# A nanobody against a putative pre-16S rRNA nuclease

The surface covered by this nanobody lay on a putative pre-16S rRNA nuclease from Candidatus Moranbacteria. It consisted of two helical stretches, adjoining loops and a tryptophan on a strand, with hydrophobic side chains set among polar and charged ones. All structures and outcomes described here came from computation, and none was measured at the bench.

Target sequence, possibly one domain of the protein: MEDKKNYLGIDWGATNIGVALAHSETGVALPLRTLPNDKNTVAILGDIIVSENIGTVVIGKPSYEHQEEKEHPGETLGKLLAEQFSIQVEYQNEMFTTKMAQANLLEQGIKHSSKNNDEEAARIILQEWLAKKES

Starting nanobody: QVQLAESGGGLVQPGGSLRLSCSASGGTSIIYYNGWYRQAPGKQRELVASIYILAIDDTNYADSVKGRFTISRDNVEKRVYLEMNNLKPEDTAVYYCNAETFTSEYWGQGTQVTVSS

Co-folded model of the target and the binder:
């Protein structure tokens, strides 16, 4: 029986990084945690990748960015993770993910906070990618 | 292992300029953070300037050096620079370069910068 690796969703933000996890056997994305975006957090992401047996990381990026065509930091993160851990990195364009996260949390009666929004955005990113993979 | 080596320090008059260089050799780990720190005798080591490549505004400066110092990184030559302009006596210190990878933090041996008449 082949062991399948799990999936990690990442909502990269200038201040915070939202993280979500889906086990390969359920295919259901769940929020995991919010990390500050600083030099210490990159090592924590590496630890999560190893401890949760991650084979694919799905990183959200905005559909638009500044007019300079500069590589987005989320794309840079993806390259770093792929080189360090020999994992698949996929990208998901999410123009309205924060607004959707806020609406979902309100629907569940959960108070808004930047922590909750970031984790829910990561969950949405991952779940939408998983849904496309199955179709 | 990554090894860091600083160069470019020396004696300079107030108002002068220096360019520090830090070369990285060895190791295969990706460096995602570079910093320049300084330590004057009897004082604690302090951050001068840094590059964190996963931030939108990837450079950061201590207030005391903003507008006078510029950090930059050359990925082709695997070097990090600190351009120091309009130097003042209070900039006198040993300057250290710093790098972070997924697995380890690395420091250079330091280079002396002395600003004096």
């Amino acid at each position: 029986m082949e062991d399948k690796k799990n999936y990690l969703g990442i909502d990269w933000g200038a201040t915070n990084i939202g993280v979500a996890l889906a086990h390969s056997e359920t295919g259901v994305a769940l929020p995991l945690r919010t990390l500050p975006n600083d030099k210490n957090t990159v090592a924590i992401l590496g630890d999560i990748i190893v401890s949760e047996n991650i084979g694919t990381v799905v990183i959200g990026k905005p559909s638009y960015e500044h007019q300079e065509e500069k590589e987005h930091p989320g794309e840079t993160l993806g390259k770093l993770l792929a080189e360090q851990f020999s994992i698949q990195v996929e990208y998901q364009n999410e123009m309205f993910t924060t607004k959707m996260a806020q609406a979902n949390l309100l629907e569940q009666g959960i108070k808004h906070s930047s922590k909750n929004n970031d984790e829910e955005a990561a969950r949405i990113i991952l779940q939408e990618w998983l849904a496309k993979k199955e179709s | 292992q990554v090894q860091l080596a600083e160069s470019g320090g020396g004696l300079v008059q107030p108002g002068g300029s220096l360019r520090l260089s830090c070369s990285a050799s060895g190791g295969t780990s990706i460096i995602y953070y570079n910093g320049w720190y300084r330590q004057a005798p009897g004082k604690q080591r302090e951050l001068v300037a840094s590059i964190y490549i996963l931030a939108i505004d990837d450079t950061n400066y201590a207030d005391s050096v903003k507008g006078r110092f510029t950090i930059s990184r050359d990925n082709v030559e695997k070097r990090v620079y600190l351009e120091m302009n309009n130097l003042k006596p209070e900039d006198t210190a040993v300057y250290y370069c710093n790098a972070e990878t997924f697995t380890s933090e690395y420091w250079g041996q330091g280079t002396q910068v002395t600003v004096s008449s």

Residues are numbered sequentially along each chain, without an antibody numbering scheme. Each candidate was made by replacements in the incumbent, the best nanobody so far, and compared with it.

## 1. Candidate I30L, L54A, F102A

The first candidate altered all three binding loops. In CDR1, I30 lay against target L80 and E83. In CDR2, L54 contacted target T76, L77 and L80, while its backbone hydrogen-bonded to target W12 and N37. In CDR3, F102 rested on target V42, L80, L81, Q84 and F85.

Predicted affinity fell sharply, and the starting design remained the incumbent. The candidate could not be placed reliably on the target. The two alanines probably removed much of the hydrophobic contact, although no single replacement could be blamed.

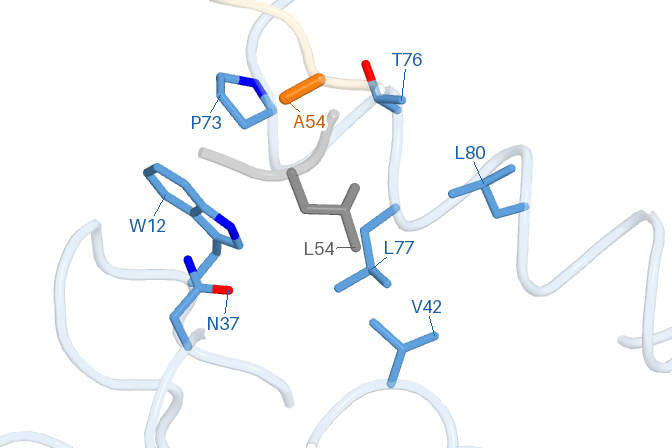
L54A is overlaid on the incumbent's pose, with the old side chain gray, the new one orange and target residues, including T76, L77 and L80, blue. Here and below, any dashes link polar atoms that lie close in one sampled model; the text follows the consensus of the predictions, so the two can differ.

## 2. Candidate Y32R, Y33R, I53M

Y32 of CDR1 lay against target K39 and V42 and hydrogen-bonded to the K39 backbone. Its neighbor Y33 also touched that lysine, while I53 of CDR2 met target T76 and L80.

Computed binding went far down, leaving no trustworthy pose. Two arginines in place of aromatic rings may have been repelled by the target's positive K39. The methionine's effect could not be separated from theirs.

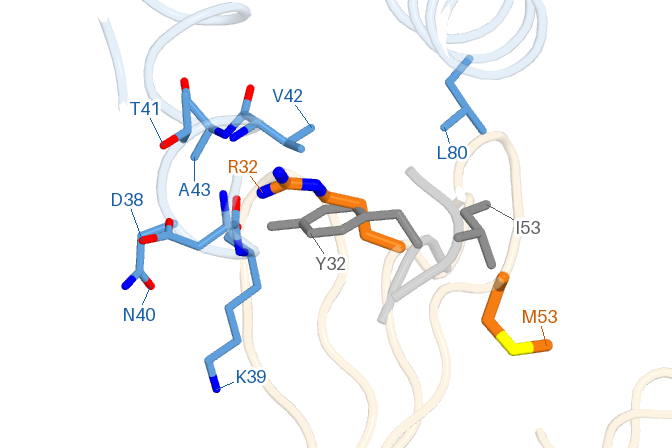
Y32R and I53M are overlaid on the incumbent's pose near target K39, V42 and L80.

## 3. Candidate I30W, Y33E, Y52D

These replacements affected I30, beside target L80 and E83, and Y33, beside target K39. The third site, Y52 in CDR2, spanned target N37, D38, K39 and V42, with hydrogen bonds to N37 and the D38 backbone.

The result was a large fall in predicted affinity and an uncertain binding position. Acidic residues might seem suited to a nearby lysine, but any attraction apparently failed to offset two lost rings and a bulkier residue at position 30.

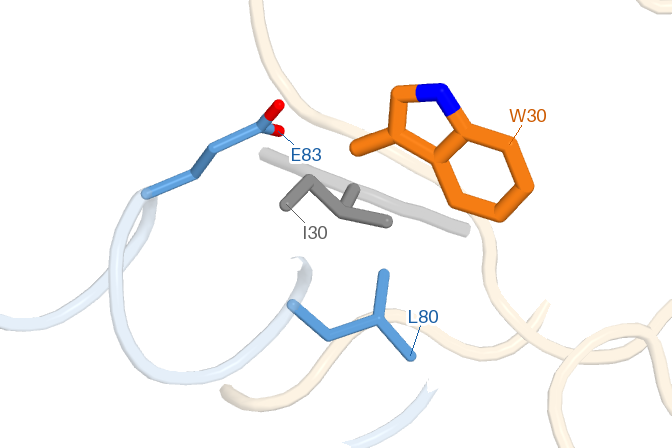
I30W is overlaid on the incumbent's pose beside target L80 and E83.

## 4. Candidate I53N

This candidate changed only I53, the CDR2 residue against target T76 and L80.

Computed binding dropped steeply, and no dependable complex emerged. Asparagine is polar and would be a poor partner for a leucine. Isoleucine's branched shape may also have helped support the loop.

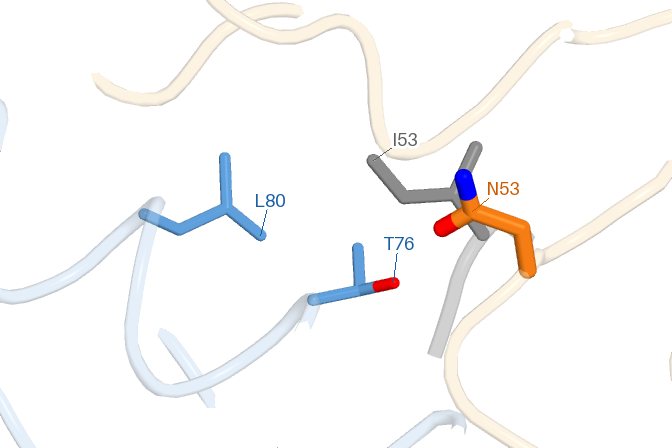
I53N is shown with target T76 and L80.

## 5. Candidate S29R, Y32L, Y52L

S29 in CDR1 only grazed target Q84. Y32 and Y52 both contacted target K39 and V42, and both made hydrogen bonds in that region.

Predicted affinity fell a long way, with the nanobody's placement left unresolved. Leucine preserved hydrophobic character but offered neither tyrosine's flat face nor its hydroxyl, which could explain the loss. The arginine's contribution was unknown.

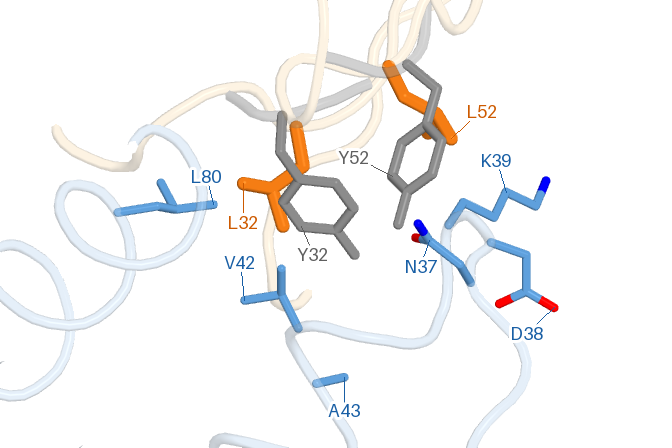
Y52L and Y32L are shown near target N37, D38, K39 and V42.

## 6. Candidate Y32K, Y52W, F102Y

Here the same two tyrosines, flanking target K39 and V42, were replaced together with F102, which sat among target V42, L80, L81, Q84 and F85.

Again computed binding went down heavily, and no pose was convincing. Although two replacements kept an aromatic ring, tryptophan changed the shape at position 52 and tyrosine brought a hydroxyl to a mostly nonpolar patch. Either could have hurt, as could the new positive charge near target K39.

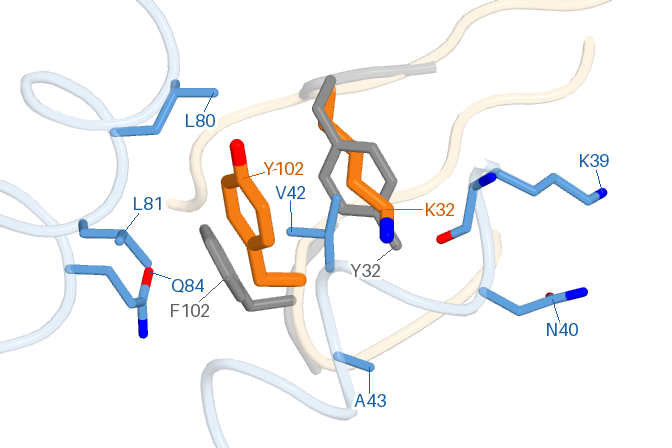
F102Y and Y32K are overlaid on the incumbent's pose near target K39, V42, L80 and L81.

## 7. Candidate Y33K

Y33, whose listed partner on the target was K39 alone, became a lysine.

This one change sent predicted affinity sharply down and left the complex ill defined. Charge repulsion was plausible, but arginine and glutamate had both appeared here in much weaker candidates. Their shared feature was loss of a ring that could lie along the target lysine's hydrocarbon stem.

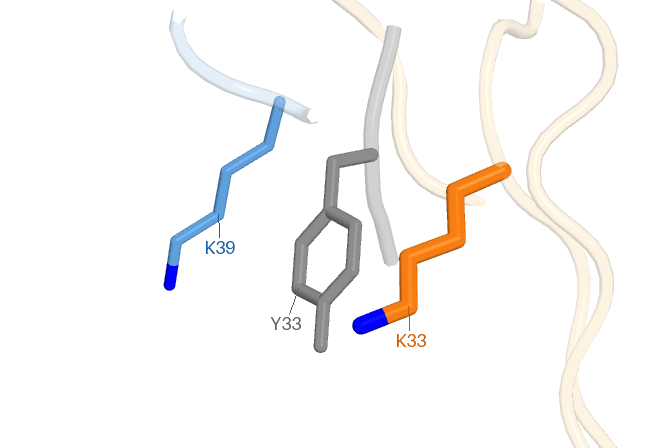
Y33K is shown beside target K39.

## 8. Candidate Y52D

Aspartate was now introduced by itself at Y52, which hydrogen-bonded to target N37 and D38 and also contacted K39 and V42.

A steep decline in computed binding followed, without a credible pose. This replacement was therefore enough to cause a loss like that of candidate 3. The short side chain probably could not span the same surface, and it brought negative charge near target D38.

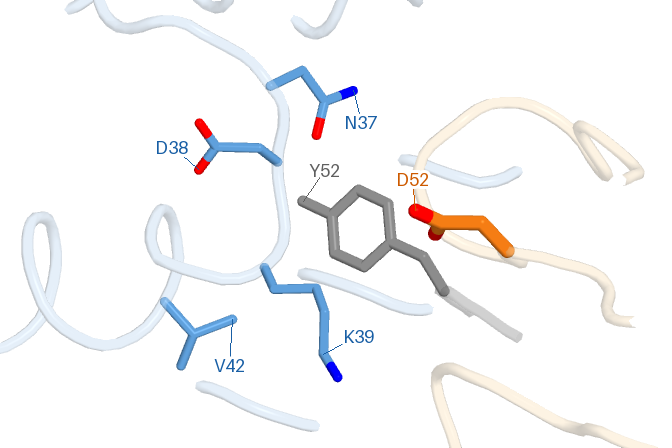
Y52D is shown with target N37, D38, K39 and V42.

## 9. Candidate Y32Q

Glutamine took the place of Y32, which rested on target K39 and V42 and bonded to the K39 backbone.

Predicted affinity fell markedly, and the model gave no firm placement. Glutamine can form hydrogen bonds, but like the arginine, leucine and lysine tried here, it lacks a ring. Broad aromatic packing was the likeliest missing feature.

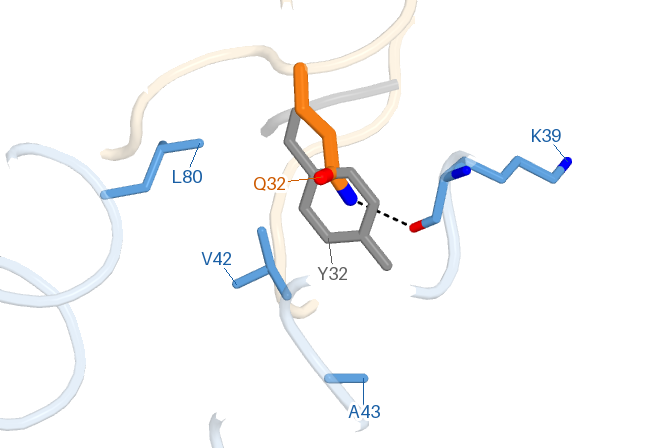
Y32Q is shown with target K39, V42, A43 and L80.

## 10. Candidate Y52R

Y52, lying across target N37, D38, K39 and V42, was exchanged for arginine.

Computed binding went down by a wide margin, and the pose was again unreliable. With both charges unsuccessful on their own, and leucine and tryptophan unsuccessful in combinations, the site appeared to favor tyrosine's particular shape and hydrogen bonding.

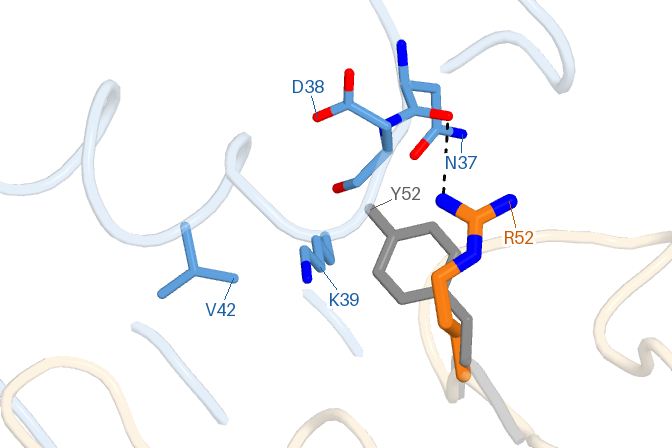
Y52R is shown with target N37, D38, K39 and V42.

## 11. Candidate L54V

L54 was shortened to valine. The leucine had contacted target T76, L77 and L80, with backbone hydrogen bonds to target W12 and N37.

Predicted affinity rose, and this candidate became the incumbent. V54 kept both backbone bonds and the contact with target L77, but lost those with T76 and L80. A compact hydrophobic side chain was evidently acceptable, though the contacts did not explain the gain.

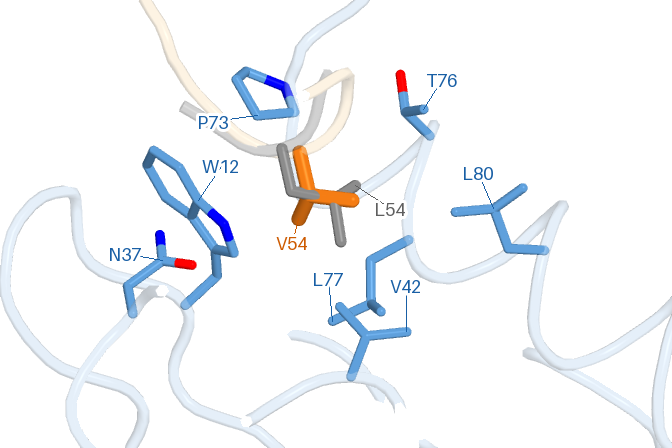
L54V is shown with target W12, N37, T76, L77 and L80.

## 12. Candidate V54L, A55G, T101H

V54, which touched target L77 and bonded through its backbone to target W12 and N37, returned to leucine. A55 in CDR2 had only brushed target W12 and P73, and T101 in CDR3 had slight contact with target A43.

Computed binding went up, and all three replacements were carried forward. L54 kept the backbone bonds and contacted target T76 and L77. G55 lightly touched target W12, A14, N37 and P73, while H101 grazed target L80 and Q84.

Contacts shifted in CDR1 too. I30 gained target K79 and lost E83 and Q84, while Y32 gained target L80 and lost its hydrogen bond to the K39 backbone. Glycine's flexibility or histidine's bulk may have let the loops settle differently, but neither was tested alone.

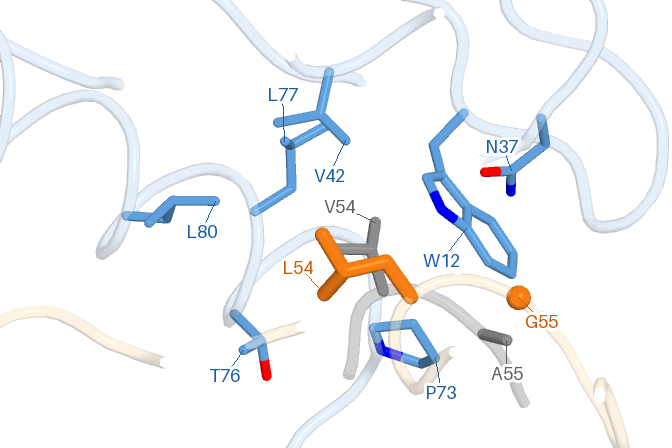
V54L and A55G are shown near target W12, N37, P73, T76 and L77.

## 13. Candidate L54R

In the new incumbent, arginine replaced L54, which lay against target T76 and L77 and made backbone bonds to target W12 and N37.

Predicted affinity plunged, and no reliable pose remained. A site that accepted valine and leucine probably had no good way to accommodate a long, charged side chain.

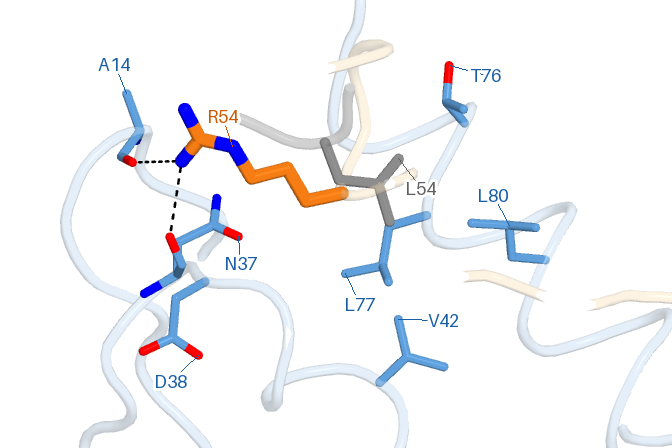
L54R is shown near target N37, T76, L77 and L80.

## 14. Candidate T28S, Y52N, H101T

T28 in CDR1 hydrogen-bonded to target E83, and H101 lightly touched target L80 and Q84. Y52 still covered target N37, D38, K39 and V42, with its two hydrogen bonds.

The candidate's computed binding went far down, and its position was uncertain. Earlier results made the loss of Y52 the leading suspect, although the other replacements could have contributed.

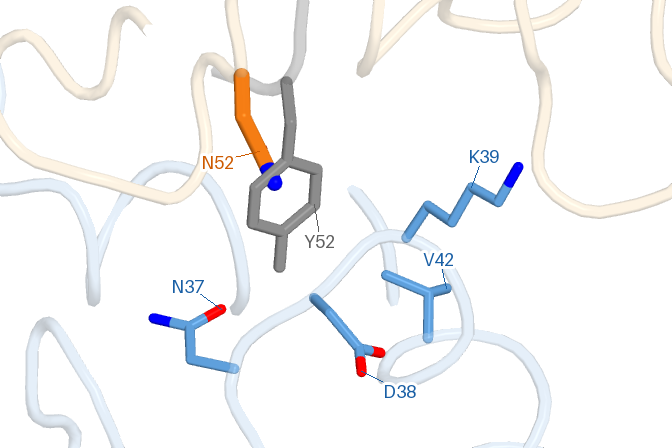
Y52N is shown with target N37, D38, K39 and V42.

## 15. Candidate Y52L, L54N, F102D

This candidate replaced Y52, against target N37, D38, K39 and V42, and L54, against target T76 and L77. It also replaced F102, which now contacted target V42, G46, L80, L81, Q84 and F85.

Predicted affinity fell drastically, with no dependable complex. Besides removing the tyrosine, the replacements put polar or charged groups at two hydrophobic sites, where shedding water would probably be costly.

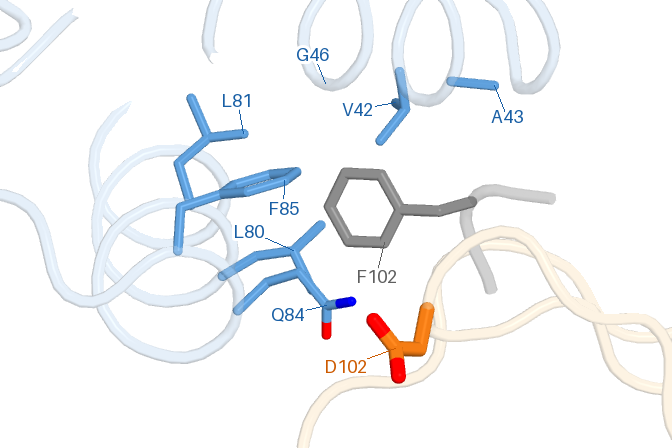
F102D is overlaid on the incumbent's pose near target V42, L80, L81 and F85.

## What the target favored

Candidate 12 was the best design overall, with a confidently modelled interface and far higher predicted affinity than the start. Because position 54 had returned to leucine, its only net changes were A55G and T101H, which shared the credit.

Final nanobody: QVQLAESGGGLVQPGGSLRLSCSASGGTSIIYYNGWYRQAPGKQRELVASIYILGIDDTNYADSVKGRFTISRDNVEKRVYLEMNNLKPEDTAVYYCNAEHFTSEYWGQGTQVTVSS

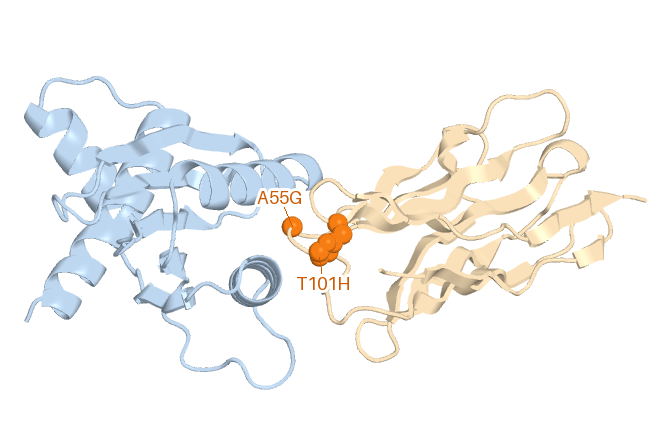
The whole final complex shows the target in pale blue and the nanobody in pale orange, with orange spheres marking side chains that differ from the start.

Around target K39 and V42, the predictions favored tyrosines at binder positions 32, 33 and 52, with Y52 also hydrogen-bonding to target N37 and D38. Binder E100 formed a salt bridge with target K39 but was never varied.

On the helical surface, they favored leucine or valine at binder position 54, against target L77, with its backbone bonded to target W12 and N37. Isoleucine was preferred to asparagine at position 53, although it was not among the final model's main contacts. F102 covered the patch around target L80, L81 and F85, and I30 met target K79 and L80, but both were changed only in combinations, so the evidence for keeping them was weaker.

Overall, the predictions favored keeping this aromatic and hydrophobic core and adjusting the lightly contacting positions 55 and 101 together. They argued against trading the tyrosines for charged or small polar residues, or placing polar or charged side chains at positions 53 and 54.